# Refining a Minibinder Against a ParB Domain Protein

The surface this binder covers is a helix and the loop that follows it, on a ParB N-terminal domain-containing protein from Enterobacterales. The target sequence may represent a single domain of that protein.

Target: MIKYCFNDKSVSFKLADLTYTKKLPTNFQISKKYTQIKSTILAIGLVEPILVFIDRTDNSVKILDGHLRVEALKDLGEDKVNCLISTTYDTYTPNKKLTG

Starting binder, 69 residues: SDEEALRALLRAMQAGEPDAEVQRLFDELVRRAPDLAREFFGRNPNLEAIFREFYGIPAPELAAFFRRS

Modelled complex:
Amino acid sequence: MIKYCFNDKSVSFKLADLTYTKKLPTNFQISKKYTQIKSTILAIGLVEPILVFIDRTDNSVKILDGHLRVEALKDLGEDKVNCLISTTYDTYTPNKKLTG
Amino acid sequence: SDEEALRALLRAMQAGEPDAEVQRLFDELVRRAPDLAREFFGRNPNLEAIFREFYGIPAPELAAFFRRS
């Protein structure tokens, strides 16, 4: 289990249970940005919790911010991740990690 | 706060921000909170290679914060 840099109030979810809300570019794994993100997580742990929204219409946990970090954690063999639960879906605009 | 400056740098690294932005946040942190930076970087020695290799921060700047003594 990777370490977390800061003690935020958060809830743990299985990585396999998180639902993506955007499509990552094909071959994102070979990008310099992804390699930097993964190396940094390995070196110091996760800085920010993954931001999620619990969608009661289909009982899913949707990623609002952190798609590449979730991918990196999966590559590193993690099972679970600490997440912050947003109270709204429509008012949050995730930062772009890669451009399409 | 000084912790917010550290967190901003580390967040930018894991968000894939441009190298120049990460460099700027590093410079701001070490100027603004050098003791906090020294304490954190000393606990995380693997960051030295990451700053040098991925973000191009010169070795003399890094040596000031990763020296053990």

The target helix runs from the polar K32, T35 and Q36, past S39 and T40, to the hydrophobic I44. The loop adds V47 and E48. The starting binder meets this surface mainly with its helices 1 and 4.

All structures and binding changes described here are computed, and none is measured in a laboratory. Each variant is made from the baseline, the best design so far, and is compared with it. Mutations always refer to the binder.

## 1. A15R, F40Y and N44H

A15, in helix 1, only grazes target I37. F40, in helix 3, has no stable contact, and the loop residue N44 rests against target I44.

This variant is predicted to bind better and becomes the baseline, carrying all three mutations forward. R15 forms a salt bridge with target D65, although it also approaches the positive R69. Y40 brushes target I44, and H44 keeps the packing there. The hydrogen bond to target Q36 now comes from binder D19 instead of Y55. Any of the mutations could account for the gain.

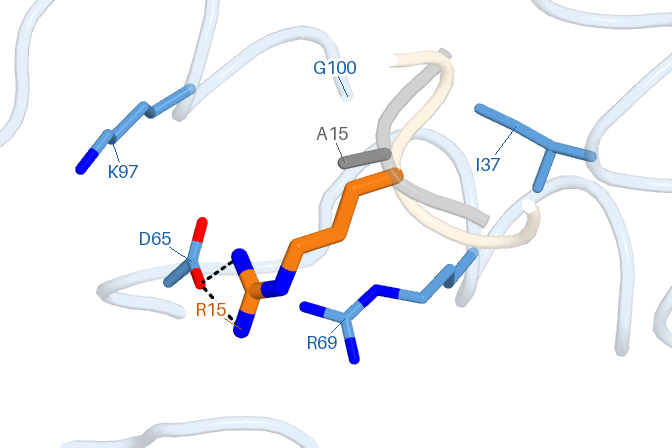
A15R near target I37, D65 and R69, with the old side chain in gray, the new one in orange and target residues in blue. Here and below, any dashes link polar atoms that lie close in one sampled model; the text counts only contacts that most of the models share.

## 2. S69Q

S69, the binder's last residue, makes no lasting contact with the target.

Glutamine here is predicted to diminish binding, and the baseline stands. Q69 does not engage the target either, so the contacts offer no explanation.

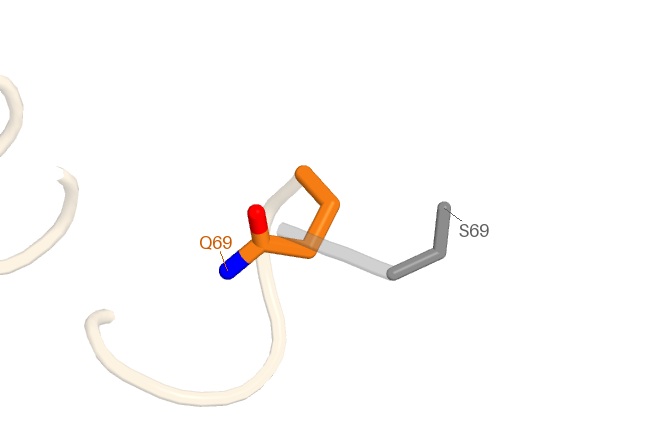
S69Q, with the old binder laid onto the new pose and no target residue close enough to draw.

## 3. R15W, Y40D and Y55E

In the baseline, R15 pairs with target D65, Y40 lightly touches target I44, and Y55 of helix 4 lies against target Q36.

The result is a large predicted loss, and the variant is discarded. Its position on the target is too uncertain for contacts to be read. Removing a positive charge and turning two aromatic rings into acids may disturb both electrostatics and packing, but the effects cannot be separated.

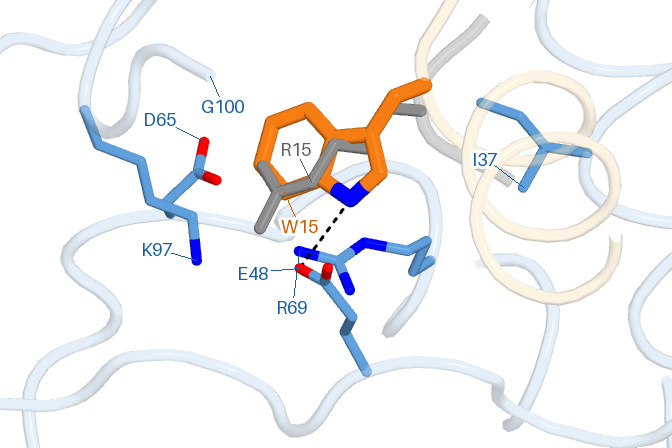
R15W among target I37, E48, D65 and R69.

## 4. Q14M, R15E and Y55G

Q14, in helix 1, fits against target T40, I41 and V47 and hydrogen-bonds to the backbone of G45 and V47. R15 supplies the salt bridge to target D65, and Y55 covers target Q36.

Together the mutations are predicted to be severely damaging, so none is kept. No reliable binding arrangement emerges. Each is a plausible cause: methionine lacks glutamine's hydrogen-bonding amide, glutamate could repel target D65, and glycine removes a side chain while tending to weaken a helix.

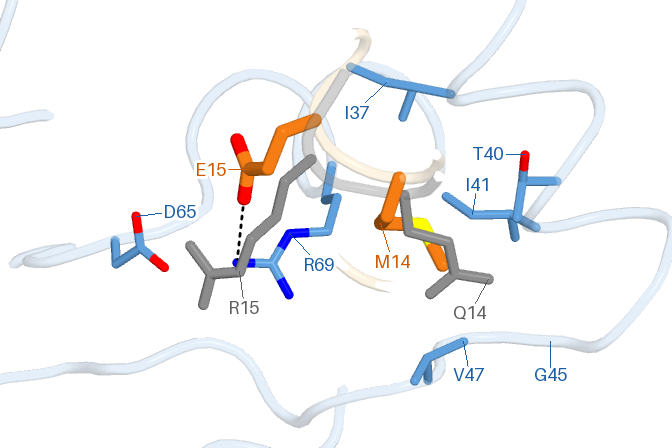
Q14M and R15E near target T40, I41, G45, V47 and D65.

## 5. M13Y, D19E and Y55H

M13, in helix 1, leans on target T40. D19, in helix 2, forms a salt bridge with target K32 and a hydrogen bond with Q36, which binder Y55 also touches.

The variant underperforms badly in silico and is set aside. Y13 contacts target T40 and Q36, with a backbone hydrogen bond to the latter, and binder F54 picks up target K32. E19 retains the salt bridge but loses its hydrogen bond, while H55 loses steady contact altogether. The rearrangement around target Q36 may be responsible.

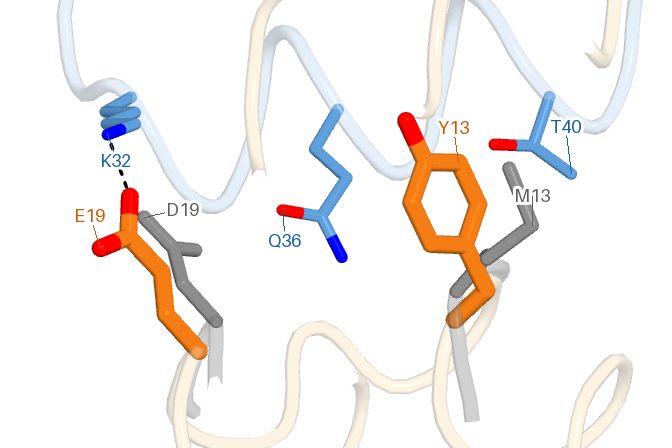
M13Y and D19E beside target K32, Q36 and T40.

## 6. N46Q

N46, in helix 4, makes only glancing contact with target A43.

Lengthening it by one methylene group gives a predicted loss, leaving the baseline unchanged. Q46 now packs against target A43, and binder F54 gains a backbone hydrogen bond with target K32. These additions do not explain the result: more contacts need not mean a better design.

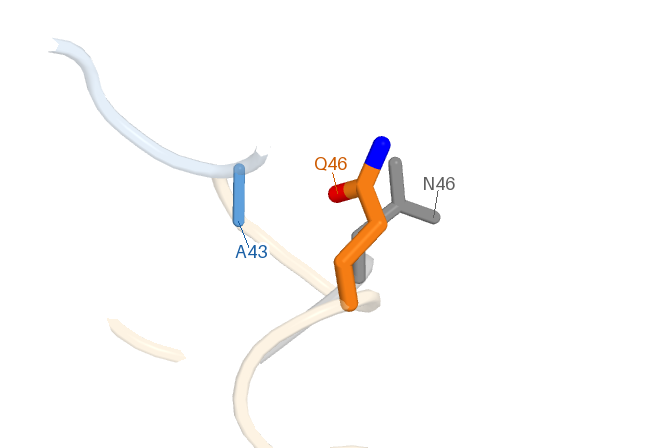
N46Q next to target A43.

## 7. R15S, H44Y and Y55W

The residues replaced are R15, paired with target D65; H44, against target I44; and Y55, against target Q36.

This combination is predicted to bind much worse and is dropped. S15 only skims target K33 and I37. Y44 maintains the contact with target I44, W55 spreads over target Q36 and T40, and binder R7 pairs with target D8. The lost D65 salt bridge or the bulkier rings could contribute, but neither is tested alone here.

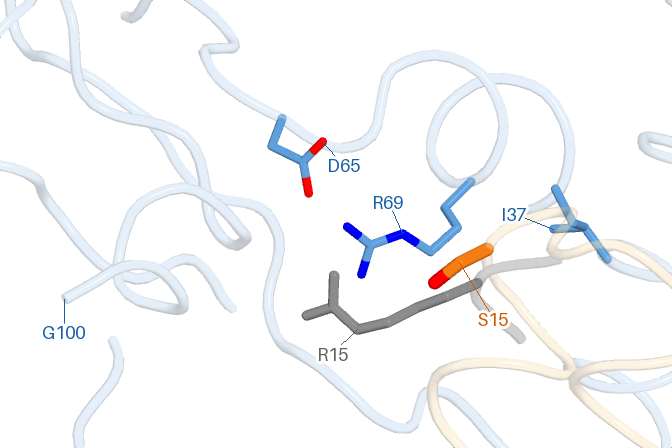
R15S near target I37, D65 and R69.

## 8. L10K, Y40S and L47I

L10, in helix 1, sits on target I44 and V47. Binder L47, in helix 4, also packs against target I44, with Y40 at the fringe.

These mutations are predicted to diminish binding sharply and are not retained. K10 and I47 keep the same partners, while S40 loses touch. Binder F41 reaches target I44, and H44 hydrogen-bonds to the backbone of target A43. A lysine charge on a hydrophobic patch is a likely cost, though the other mutations may share the blame.

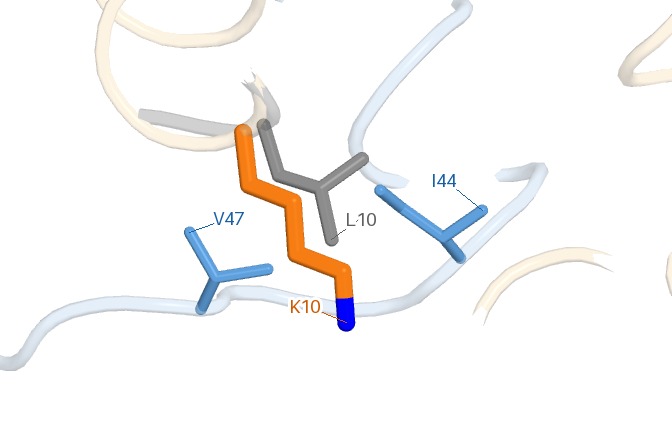
L10K against target I44 and V47.

## 9. L47N

Only binder L47 changes, replacing a hydrophobic partner of target I44 with a short amide.

Asparagine is predicted to be highly damaging, and leucine stays. The variant has no dependable docked position. The likely inference is that target I44 needs a well-fitting nonpolar neighbor; leucine may also help hold helix 4 in place.

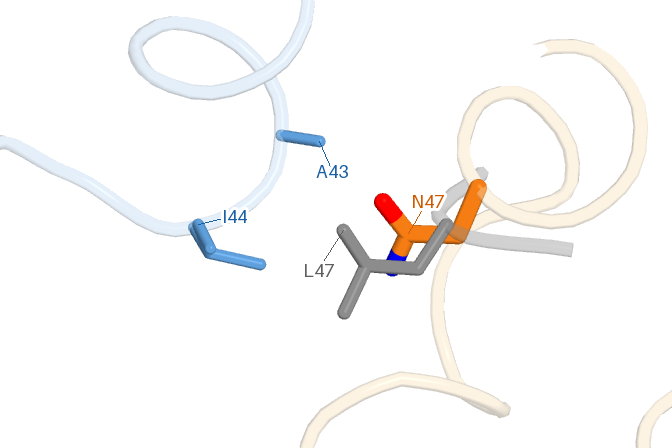
L47N near target A43 and I44.

## 10. D19L

Binder D19 holds a salt bridge to target K32 and a hydrogen bond to target Q36.

Leucine is predicted to be tolerated, with essentially no change, so the baseline keeps D19. L19 has no persistent target contact. The polar interactions apparently add little, perhaps because water competes well for them at the interface edge.

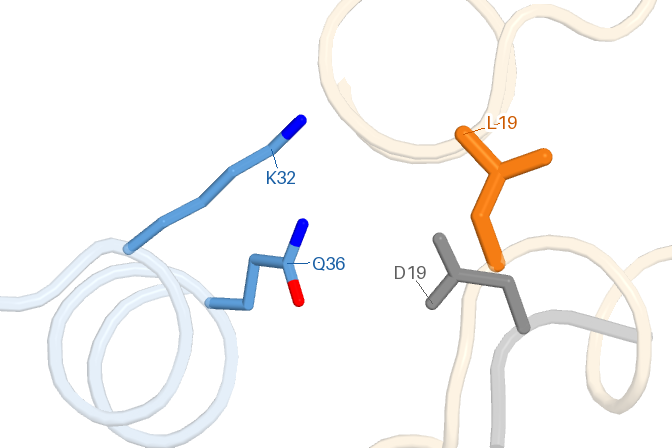
D19L near target K32 and Q36.

## 11. I50T

I50, in helix 4, rests on target S39. Threonine is similarly branched, but smaller and more polar.

The variant underperforms in silico, and I50 remains. T50 still touches target S39 and adds a hydrogen bond to it. Target Q36 gains hydrogen bonds with binder M13 and Y55 but loses the one with D19. The new polar contacts seem not to repay the loss of hydrophobic bulk.

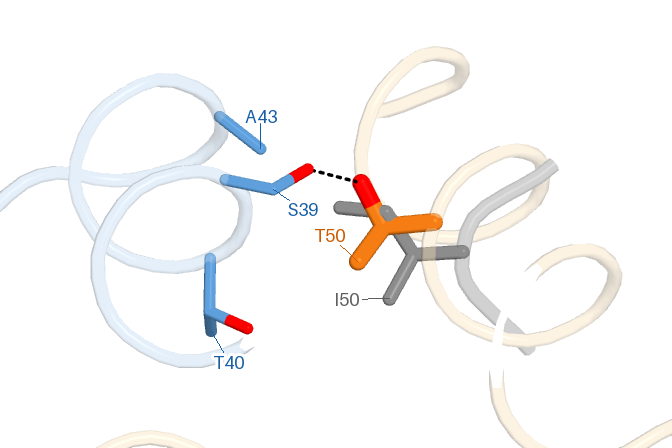
I50T beside target S39, T40 and A43.

## 12. L47Q

Binder L47, which packs against target I44, is replaced by an amide one carbon longer than asparagine.

A large predicted loss follows, and the baseline holds. Q47 does reach target I44, but binder Q14 loses its packing on target T40. Since both amides fare poorly, polarity is a more likely problem than reach.

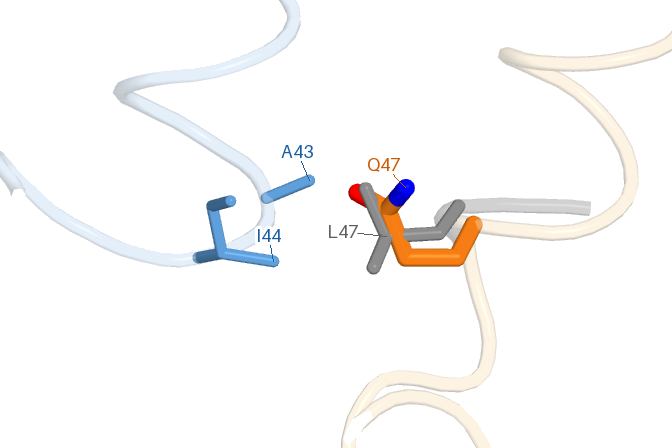
L47Q beside target A43 and I44.

## 13. M13Y, Q14D and H44K

M13 and Q14 share target T40, and Q14 also touches target I41 and bonds to the loop backbone. H44 lies on target I44.

The variant is predicted to bind far worse and is abandoned. Its placement is too doubtful to assign contacts. Aspartate is shorter than glutamine and cannot donate the same hydrogen bonds, which could release the target loop. The added bulk of Y13 and charge of K44 may matter too.

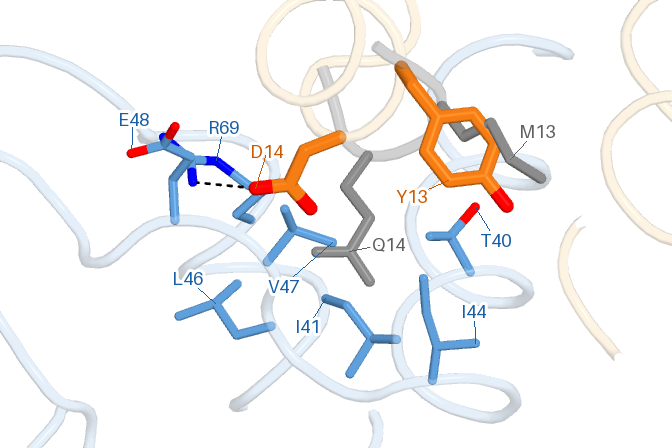
Q14D and M13Y near target T40, I41, I44 and V47.

## 14. I50R

Binder I50, the contact for target S39, gives way to a long, positive side chain.

Arginine is predicted to diminish binding greatly and is not adopted. R50 still lies on target S39 but finds no salt bridge, and binder D19 loses its hydrogen bond to target Q36. Together with I50T, this suggests that the position prefers a hydrophobic residue despite its polar neighbor.

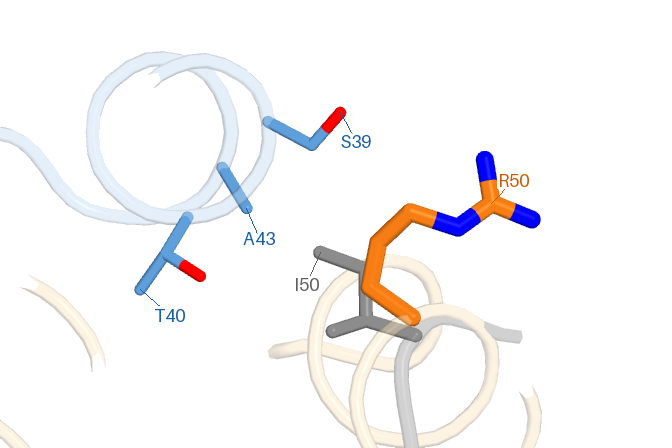
I50R beside target S39, T40 and A43.

## 15. F54L

F54, in helix 4, lays its ring across target T35, Q36 and S39.

Leucine is predicted to be advantageous, and this variant becomes the baseline. L54 keeps the packing on target T35 and Q36, gives up S39, and forms backbone hydrogen bonds with K32 and Q36. The smaller hydrophobic side chain may let the two helices settle together more comfortably.

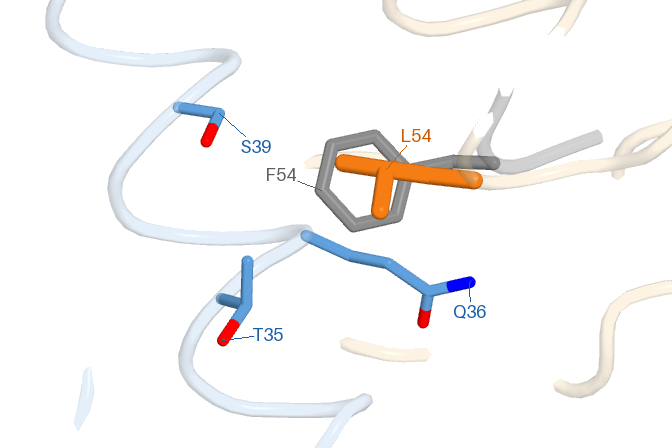
F54L against target T35, Q36 and S39.

## 16. R15H

In the new baseline, R15 forms salt bridges with target E48 and D65 while remaining close to the like-charged R69.

Histidine leaves predicted binding about the same, and R15 is retained. H15 hydrogen-bonds to target E48 and packs against R69. These contacts, with less charge repulsion, may offset the lost salt bridges.

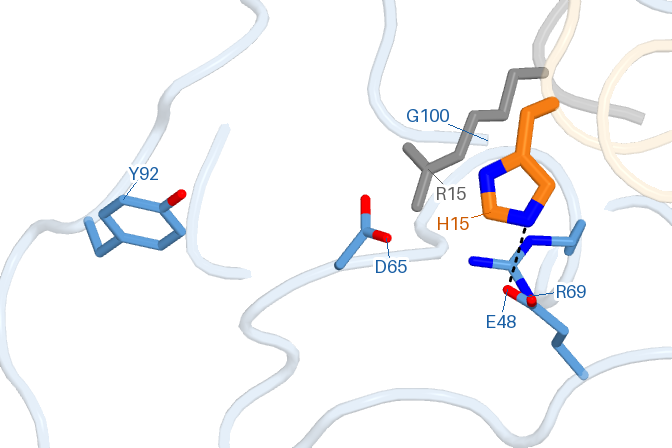
R15H among target E48, D65 and R69.

## 17. R15Q

Binder R15, with its salt bridges to target E48 and D65, is now exchanged for a neutral amide.

This mutation is predicted to be tolerated, without improving on the baseline, which stays. Q15 only brushes target I37, D65 and R69. Binder R7 gains contact with target V47 and a salt bridge with E48, while Q14 reaches target L46. Arginine thus appears dispensable, so its removal alone is unlikely to explain the losses in variants 3, 4 and 7.

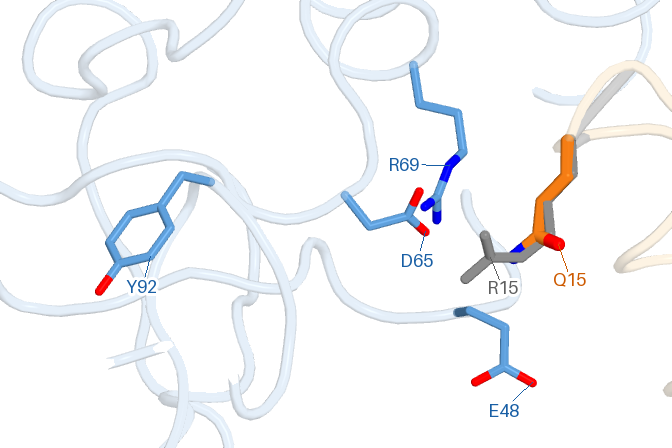
R15Q among target E48, D65 and R69.

## 18. M13T, D19E and L47V

M13 contacts target T40, D19 engages target K32 and Q36, and L47 packs against target I44.

The set is predicted to be strongly damaging and is rejected. T13 keeps its contact and E19 its salt bridge, though not the hydrogen bond. V47 of the binder scarcely reaches target I44. Binder Q14 slips off target T40, and L54 loses its contacts with target K32 and T35. Shortening the side chains at 13 and 47 probably loosens the fit, though neither change is isolated.

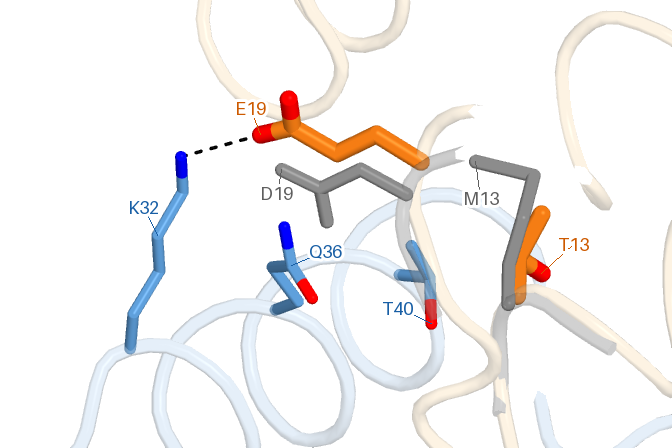
M13T and D19E near target K32, Q36 and T40.

## What the target wants from a binder

The best design is variant 15, which carries A15R, F40Y, N44H and F54L. It is predicted to bind far better than the starting design, with a confidently modelled interface.

Final binder: SDEEALRALLRAMQRGEPDAEVQRLFDELVRRAPDLAREYFGRHPNLEAIFRELYGIPAPELAAFFRRS

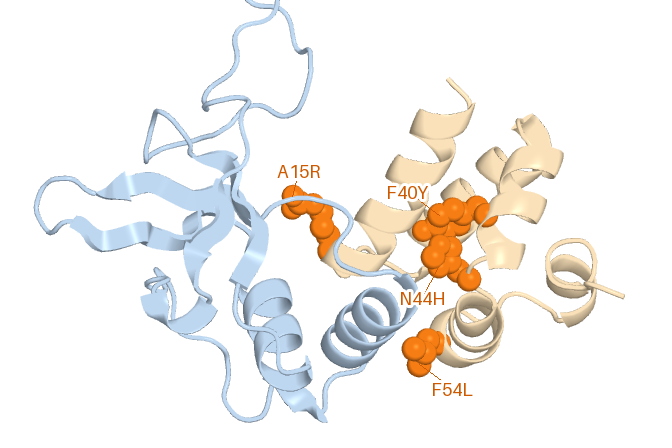
The final complex, with the target in pale blue, the binder in pale orange and side chains that differ from the start as orange spheres.

The predictions favor hydrophobic side chains along binder helix 4: leucine at 47 against target I44, isoleucine at 50 against target S39, and leucine over phenylalanine at 54 against target T35 and Q36. Single mutations support each choice and argue against polar replacements at 47 and polar or charged ones at 50.

They also favor keeping binder L10 on target I44 and V47, M13 on target T40, Q14 bonded to the target loop backbone, H44 on target I44, and Y55 on target Q36. This evidence is weaker, because these positions change only in combinations. Binder R11 pairs with target E48 but is untested.

The charged contacts that are tested alone look more forgiving: binder position 15 accepts histidine or glutamine, and 19 accepts leucine. Overall, the predictions favor a well-fitted nonpolar center, and they caution against trading it for extra hydrogen bonds or charge.